A binder that covers oily side chains gains by releasing water, but any charged or polar group it buries needs a new partner. The site considered here, on a bacterial HTH arsR-type domain-containing protein, posed both problems at once, with nonpolar helical surface lying beside charged residues and a polar loop.

The target sequence was: MSTPQPEEIQQVTQMFKMLSDPTRLKILLSLQEGERNVTSIAGEVHMEQSAVSHQLKLLKDNRIIKSERQGKTILYSLDDKHVVDILQKTFEHIHHR

The starting binder was a nanobody: QVQLVESGGGLVQAGGSLRLSCAASGYTFSLGIAGWFRQAPGKEREGVAAMNFILESTLYADSVKGRFTISRDKGKNTVYLQMDSLKPEDTATYYCAARKVFTRTREYQHWGQGTQVTVSS

Backbone model:
């Protein structure tokens, strides 16, 4: 007999999984400075566009970022300001060292 | 408590060079964003250069592109502004500024006291 984990606990762990990757953190940091298309993000984080696109899909599927079509381009931006607050507190903590 | 201290300003002839330094205490440049700003008398403060140390990316005002370079000393928690081909129009008080990442605004939270740069013709 298994005991299912509460759906809320699973949502929390999935959020931290999304934030625990250096590449995804750099993508989020790029988007902190404003809306970006995939080409700009790839240039800023020093990765190929296909690898960045994969990470953007993961972040979007988990509602950490959002996208909007503007003409022929898709622009990405941060969607969840509570996630940004968590990251802010984490970086502030490390700065206090 | 965050403290930023600029140095390296002075009087220089047009066409010359200066290197500004900014040392930080209570703040780790390698985990944040630093900028150089300047303000001439009677003018608004303007951004000159910025560096995101995590992404290793830089941004420059059009008026200084190709002449100024922002850089850092990985071992000293210090950021620099190398200013080449200086013009009288670059005369200003130069400020080091820093901000943490993932803040709700993109405003700089920490500022130095400034260092004077005077470029004579």
């Amino acid at each position: 007999m298994s005991t299912p984990q509460p759906e809320e606990i699973q949502q929390v762990t999935q959020m931290f999984k999304m934030l625990s990757d250096p590449t995804r953190l750099k993508i989020l940091l790029s988007l902190q400075e404003g809306e970006r298309n995939v080409t700009s993000i790839a240039g800023e984080v020093h990765m190929e566009q296909s690898a960045v696109s994969h990470q953007l899909k993961l972040l979007k599927d988990n509602r950490i970022i959002k996208s909007e079509r503007q003409g022929k381009t898709i622009l990405y931006s941060l969607d969840d300001k509570h996630v940004v607050d968590i990251l802010q507190k984490t970086f502030e903590h490390i700065h206090h060292r | 408590q965050v403290q930023l201290v600029e140095s390296g300003g002075g009087l220089v002839q047009a066409g010359g060079s200066l290197r500004l330094s900014c040392a930080a205490s209570g703040y780790t440049f390698s985990l944040g964003i630093a900028g150089w700003f300047r303000q001439a008398p009677g003018k608004e403060r303007e951004g000159v250069a910025a560096m995101n140390f995590i992404l290793e990316s830089t941004l420059y005002a059009d008026s200084v592109k190709g002449r100024f370079t922002i850089s850092r000393d990985k071992g000293k928690n210090t950021v620099y502004l190398q200013m080449d081909s200086l013009k009288p129009e670059d005369t200003a008080t130069y400020y080091c500024a820093a901000r943490k990442v993932f803040t709700r605004t993109r405003e700089y939270q920490h500022w130095g006291q400034g260092t004077q740069v005077t470029v004579s013709s």

Residues are numbered sequentially along each chain, not by an antibody scheme. All structures, and all gains and losses in binding, were computed rather than measured. Each trial mutated the binder and was compared with the best design so far, initially the starting nanobody.

Trial 1 combined R104T and R106G in CDR3. R104 formed a salt bridge with target D85, close to the like-charged K81, while R106 lay against target E33 and hydrogen-bonded to its backbone. The model indicated that the pair greatly diminished binding. No reliable pose emerged. Both long side chains may have served as anchors, but their effects could not be separated.

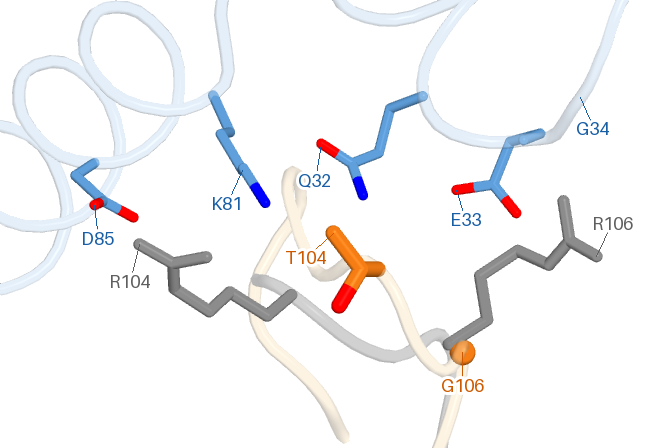
R104T and R106G, overlaid on the earlier pose near target E33, K81 and D85, with old side chains gray, new ones orange and target residues blue, as in all close-ups. Only one of the repeated predictions is pictured each time, with dashes for its possible hydrogen bonds; the description keeps to bonds found in a majority of the models.

Trial 2 paired L55Y in CDR2 with T103A in CDR3. L55 rested on target K26 and L29 and made a backbone hydrogen bond to H46; T103 made one to target Q32. The predicted result was far poorer binding, with no trustworthy placement. Alanine retains its backbone groups, so the bulky tyrosine was a plausible, though unproven, culprit.

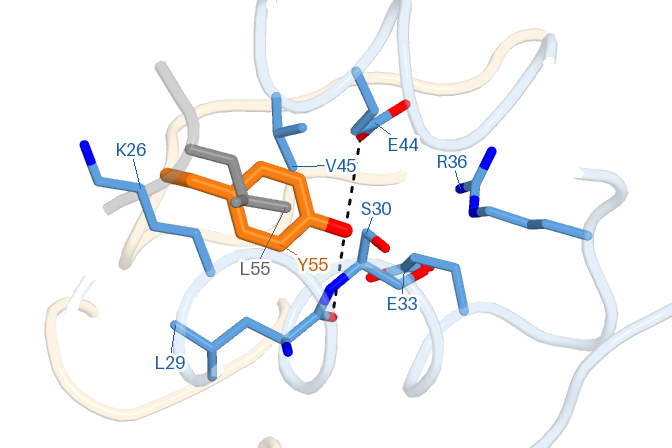
L55Y beside target K26, L29, S30 and E44.

Trial 3 tested L55M alone, replacing the same leucine over target K26 and L29. Predicted affinity fell sharply, and the complex again could not be placed with confidence. Methionine is also hydrophobic, but unbranched and more flexible, suggesting that leucine's shape mattered.

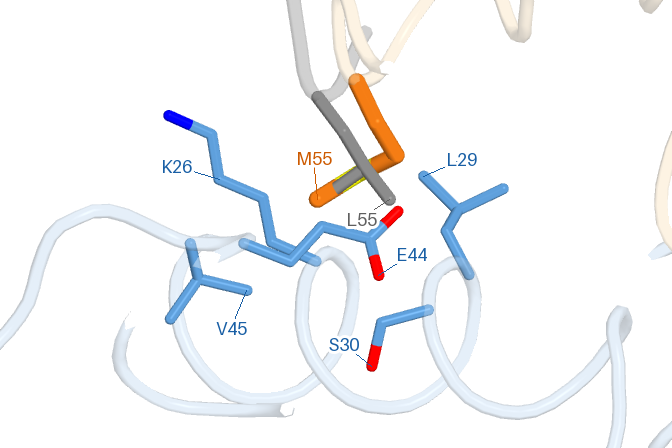
L55M beside target K26, L29, S30 and E44.

Trial 4 introduced I33L in CDR1 and A50Y in CDR2. I33 only grazed target E33, and A50 had no lasting contact. According to the model, the pair likely enhanced binding, and both were kept. L33 brushed target Q32 and E33, and Y50 brushed E33. Binder S57 gained a hydrogen bond to target E44, and R99 one to the Q32 backbone, while CDR1 lost contacts with target I94 and H95. The benefit may have come from reseating the binder, with neither mutation individually credited.

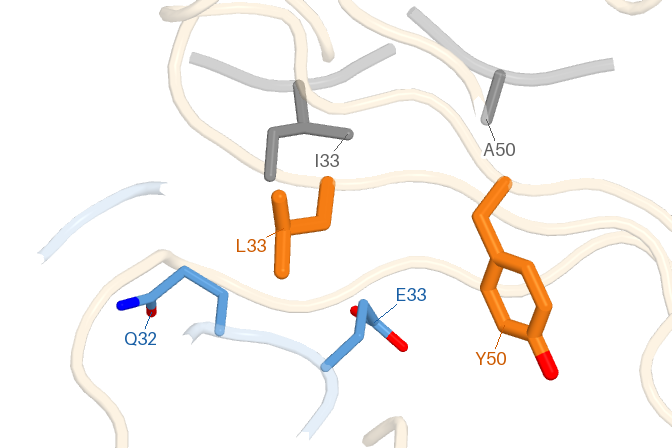
I33L and A50Y near target Q32 and E33.

Trial 5 made K100L in CDR3, where the lysine now formed a salt bridge with target E92. The computed verdict was poorer binding. Leucine lay against target E92 and H95, but nonpolar contact apparently could not replace a charge partner for the carboxylate.

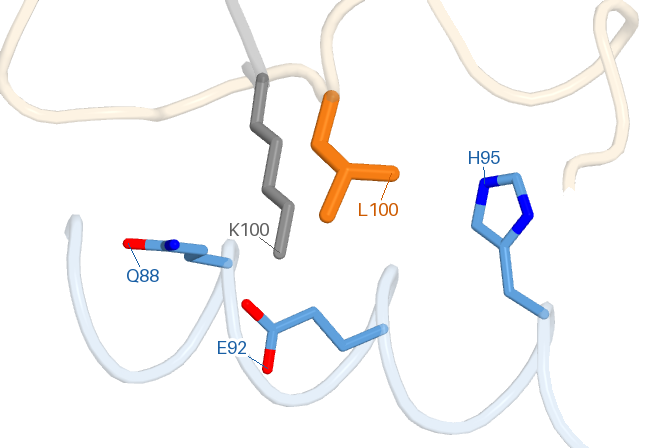
K100L near target Q88, E92 and H95.

Trial 6 made F102Y in CDR3. The phenylalanine nestled among target L28, L29, Q32, L78, V84, L87, Q88 and F91. Predicted affinity dropped steeply. The new hydroxyl hydrogen-bonded to the backbone of target L25, but packing against Q32, L78 and V84 disappeared. Accommodating a polar tip probably displaced the ring within a largely nonpolar pocket.

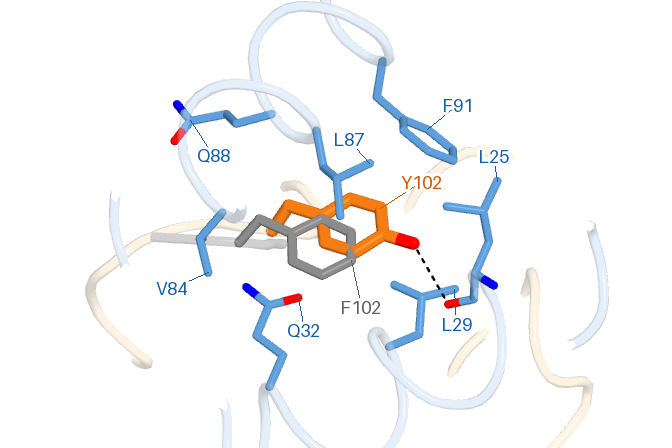
F102Y among target L25, L29, Q32, V84, L87, Q88 and F91.

Trial 7 combined I54S, L55A and F102E. In CDR2, I54 covered target L29 and F91, and L55 touched K26, L29, S30 and E44; F102 filled the target's pocket. The model suggested greatly diminished binding and gave no dependable pose. Removing hydrophobic surface while burying a charge would be costly, although no single mutation could be blamed.

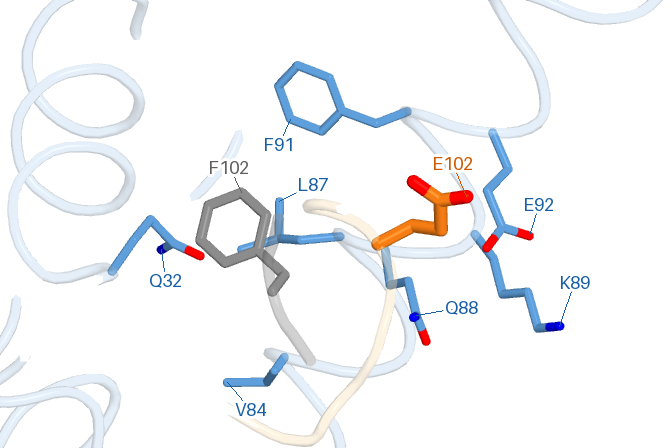
F102E, overlaid on the earlier pose, near target Q32, V84, L87, Q88 and F91.

Trial 8 made Y108I in CDR3, replacing a tyrosine hydrogen-bonded to target E33. On balance, the prediction was weaker binding. Isoleucine made no steady contact, and although CDR1 regained some packing, binder R99 lost its bond to the target Q32 backbone. The tyrosine's reach and hydroxyl probably helped hold this loop.

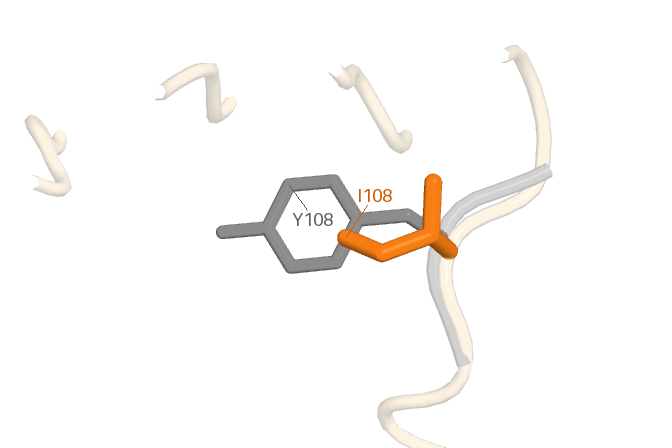
Y108I, with the old binder overlaid on the new pose and no target residue near enough to draw.

Trial 9 combined L33Y, I54F and F102I. L33 skimmed target Q32 and E33, I54 lay on L29 and F91, and F102 occupied the pocket. Expected affinity fell a long way, and no convincing pose was found. A shorter, branched isoleucine may have filled the pocket poorly, but either new ring could also have contributed.

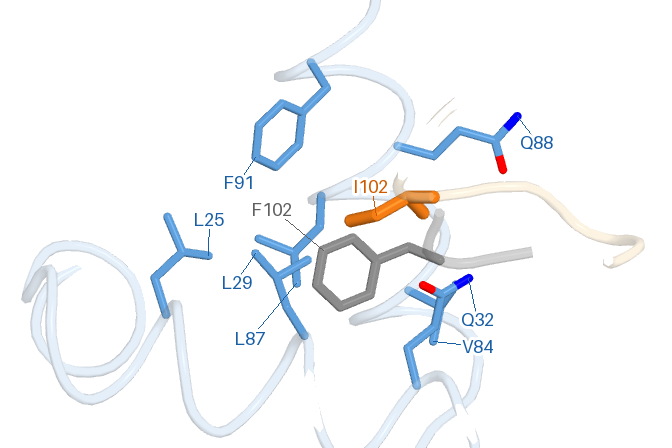
F102I among target L29, Q32, V84, L87, Q88 and F91.

Trial 10 made R106Y, at an arginine lying along target E33 and G34. The model indicated enhanced binding, and the mutation was retained. Tyrosine kept those contacts and added target Q32, while binder F102 gained a backbone hydrogen bond to target Q88. A flat ring seemed to cover this loop better than a flexible charged chain, despite the nearby acid.

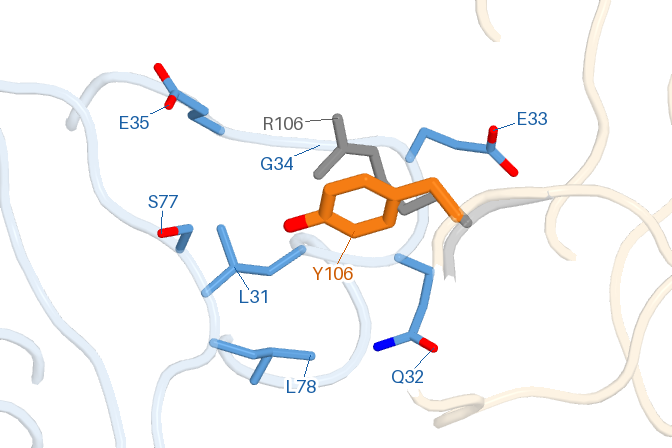
R106Y against target Q32, E33 and G34.

Trial 11 made T58E, at a CDR2 position with no persistent target contact. The computed result was improved binding, so E58 was carried forward. The glutamate made no steady contact either, and the contacts did not explain the gain.

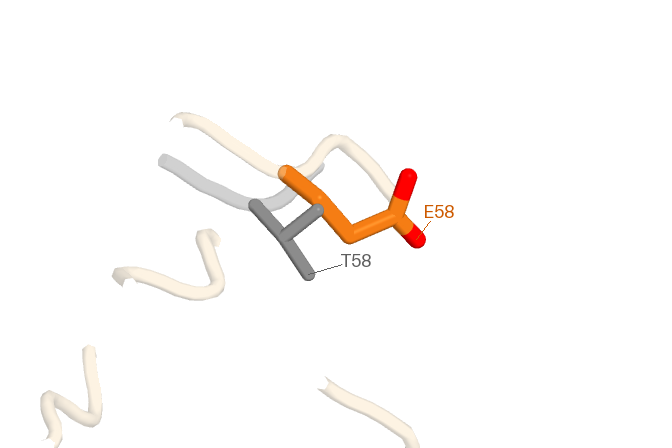
T58E, with no target residue within drawing range.

Trial 12 made R104K. The arginine formed a salt bridge with target D85, packed against K81 and made a backbone hydrogen bond to it. Predicted affinity fell. Lysine only grazed both residues, and binder F102 lost its bond to target Q88. Positive charge alone was apparently insufficient without arginine's longer reach and broad guanidinium group.

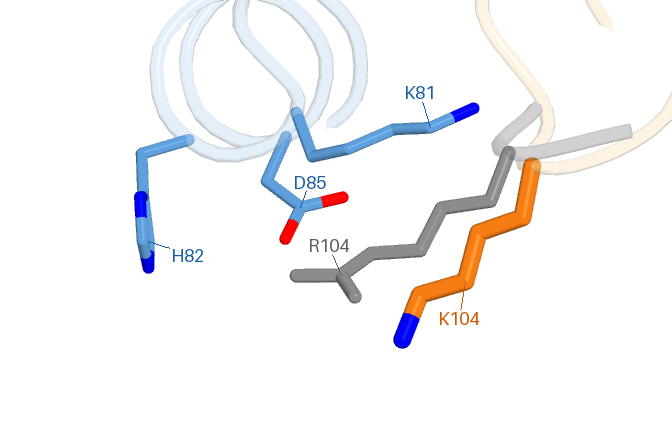
R104K near target K81, H82 and D85.

Trial 13 made F102L, again replacing the ring in the target's pocket. By the model's estimate, binding was greatly diminished. Leucine still touched target L29, Q32, L87, Q88 and F91, but missed L28, L78 and V84, and neighboring binder residues' added packing did not compensate. Taken with the other substitutions here, this suggested a pocket suited to phenylalanine's particular size and nonpolar shape.

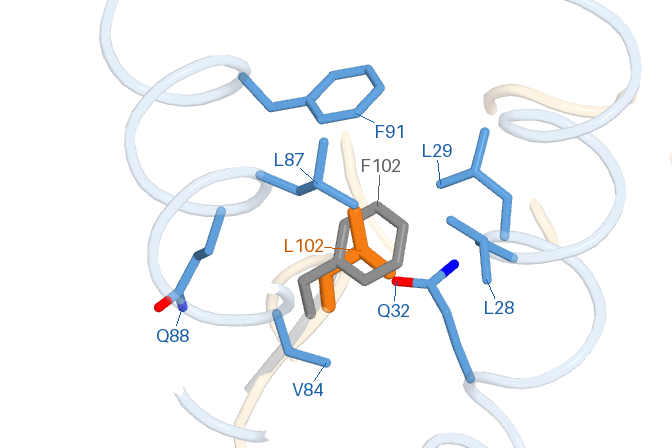
F102L among target L28, L29, V84, L87 and F91.

Trial 14 combined L31G in CDR1, I54Y in CDR2 and T105S in CDR3. L31 leaned on target H95, I54 covered L29 and F91, and T105 had no stable contact. The predicted outcome was better binding, and all three were kept. G31 scarcely reached target H95, Y54 covered the same residues as isoleucine, S105 remained uninvolved, and F102 lost its bond to target Q88. The broader ring may have suited this surface, but its effect was not isolated.

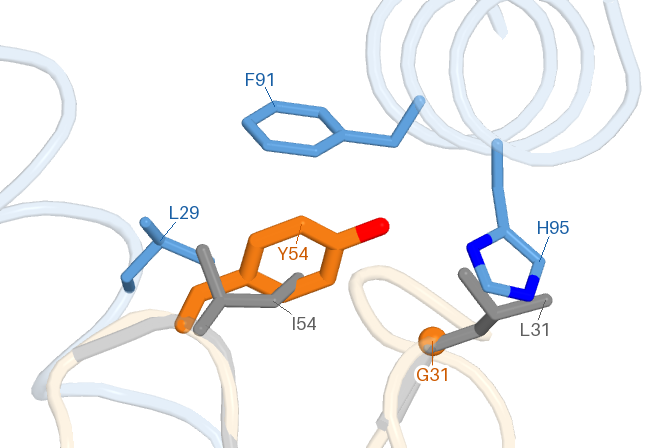
I54Y and L31G near target L29, F91 and H95.

Trial 15 made L33S, at a leucine now packed against target Q32. Computed affinity fell markedly. Serine hydrogen-bonded to target E33, and binder R99 gained polar contacts, but CDR2 lost contacts with target R36 and E44. Leucine may have supported the loops in a way that a polar replacement could not.

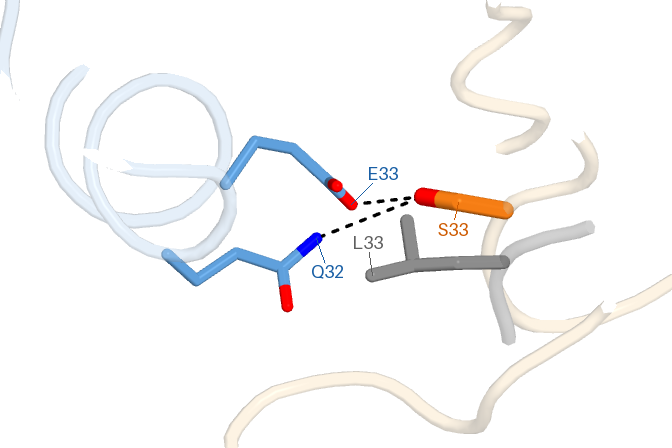
L33S beside target Q32 and E33.

Trial 16 made Y108E, replacing the tyrosine that both packed against and hydrogen-bonded to target E33. The model pointed to greatly diminished binding. The glutamate sat near target E92, and binder N52 and L59 lost their holds on the target's L29 backbone and on R36 and E44, respectively. Charge repulsion probably compounded the loss of the ring.

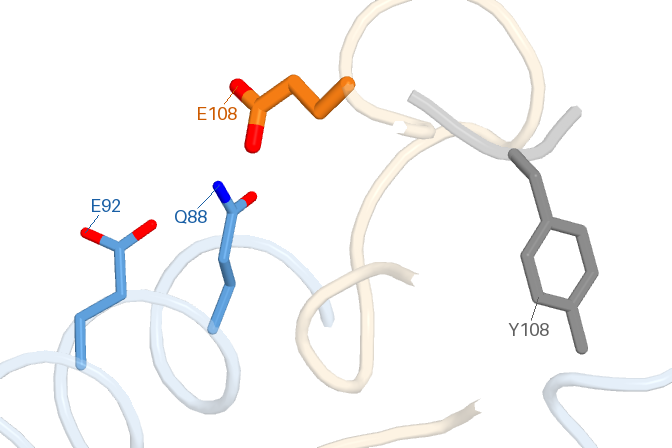
Y108E near target Q88 and E92, with the old binder overlaid on the new pose.

Trial 17 made L59F in CDR2, where leucine lay against target R36 and E44. The net prediction was poorer binding. Phenylalanine touched the same residues, and binder Y50 and R99 even gained polar contacts with target R36 and E33, so the contacts offered no clear explanation.

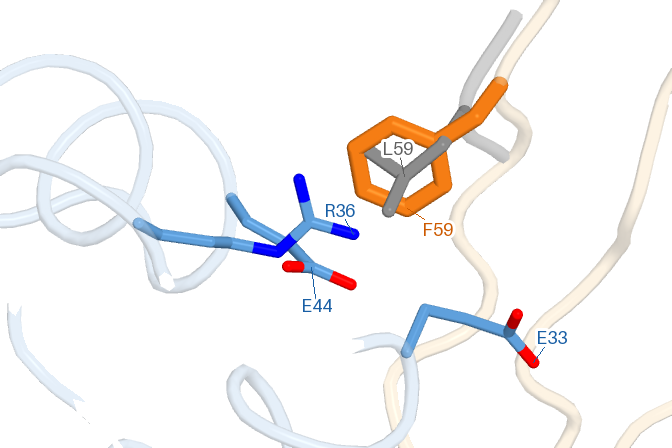
L59F near target E33, R36 and E44.

Trial 18 combined T28L and L33Q in CDR1 with Y108G. T28 grazed target H95, L33 rested on Q32, and Y108 held E33. Predicted affinity dropped sharply. Q33 hydrogen-bonded to target Q32, but L28 and G108 made no steady contact, and binder N52 and L59 again lost theirs. This fitted the earlier losses at positions 33 and 108, without apportioning blame.

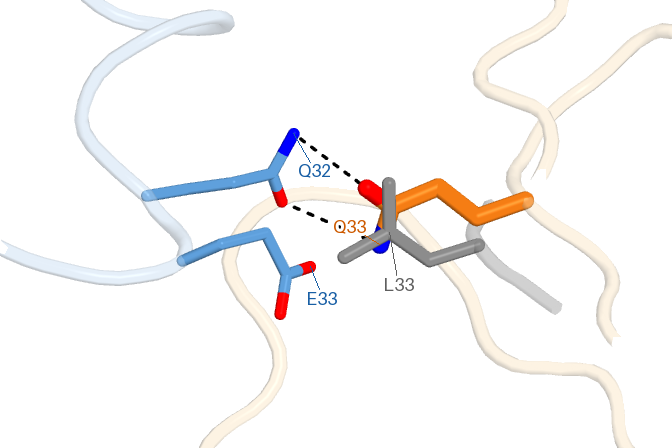
L33Q beside target Q32 and E33.

The best design overall came from trial 14, carried L31G, I33L, A50Y, I54Y, T58E, T105S and R106Y, and had a confidently modelled interface with far better predicted binding than the start.

Its sequence was: QVQLVESGGGLVQAGGSLRLSCAASGYTFSGGLAGWFRQAPGKEREGVAYMNFYLESELYADSVKGRFTISRDKGKNTVYLQMDSLKPEDTATYYCAARKVFTRSYEYQHWGQGTQVTVSS

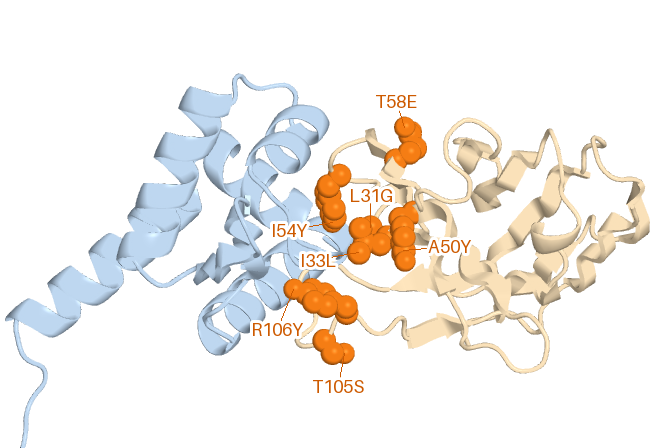
The final complex, with the target pale blue, the binder pale orange and side chains differing from the start shown as orange spheres.

For this target, the predictions favored a hydrophobic center with precisely matched edges. Binder position 102 called for phenylalanine in the pocket lined by target L28, L29, L87 and F91, with V101 and Y54 covering L29 and F91 and leucine at 55 alongside. The target's Q32 to G34 loop was best served by leucine at 33 and tyrosines at 106 and 108, accompanied by Y50 and R99. At the rim, the model preferred lysine at 100 for target E92, arginine at 104 for target D85, and leucine at 59 over target R36 and E44, with S57 bonding to E44.

The predictions argued against shrinking the pocket residue or making it polar, exchanging L33 for a polar side chain, and placing an acid at 108. They also discouraged trusting conservative substitutions or an extra hydrogen bond, since either could come at the expense of fit.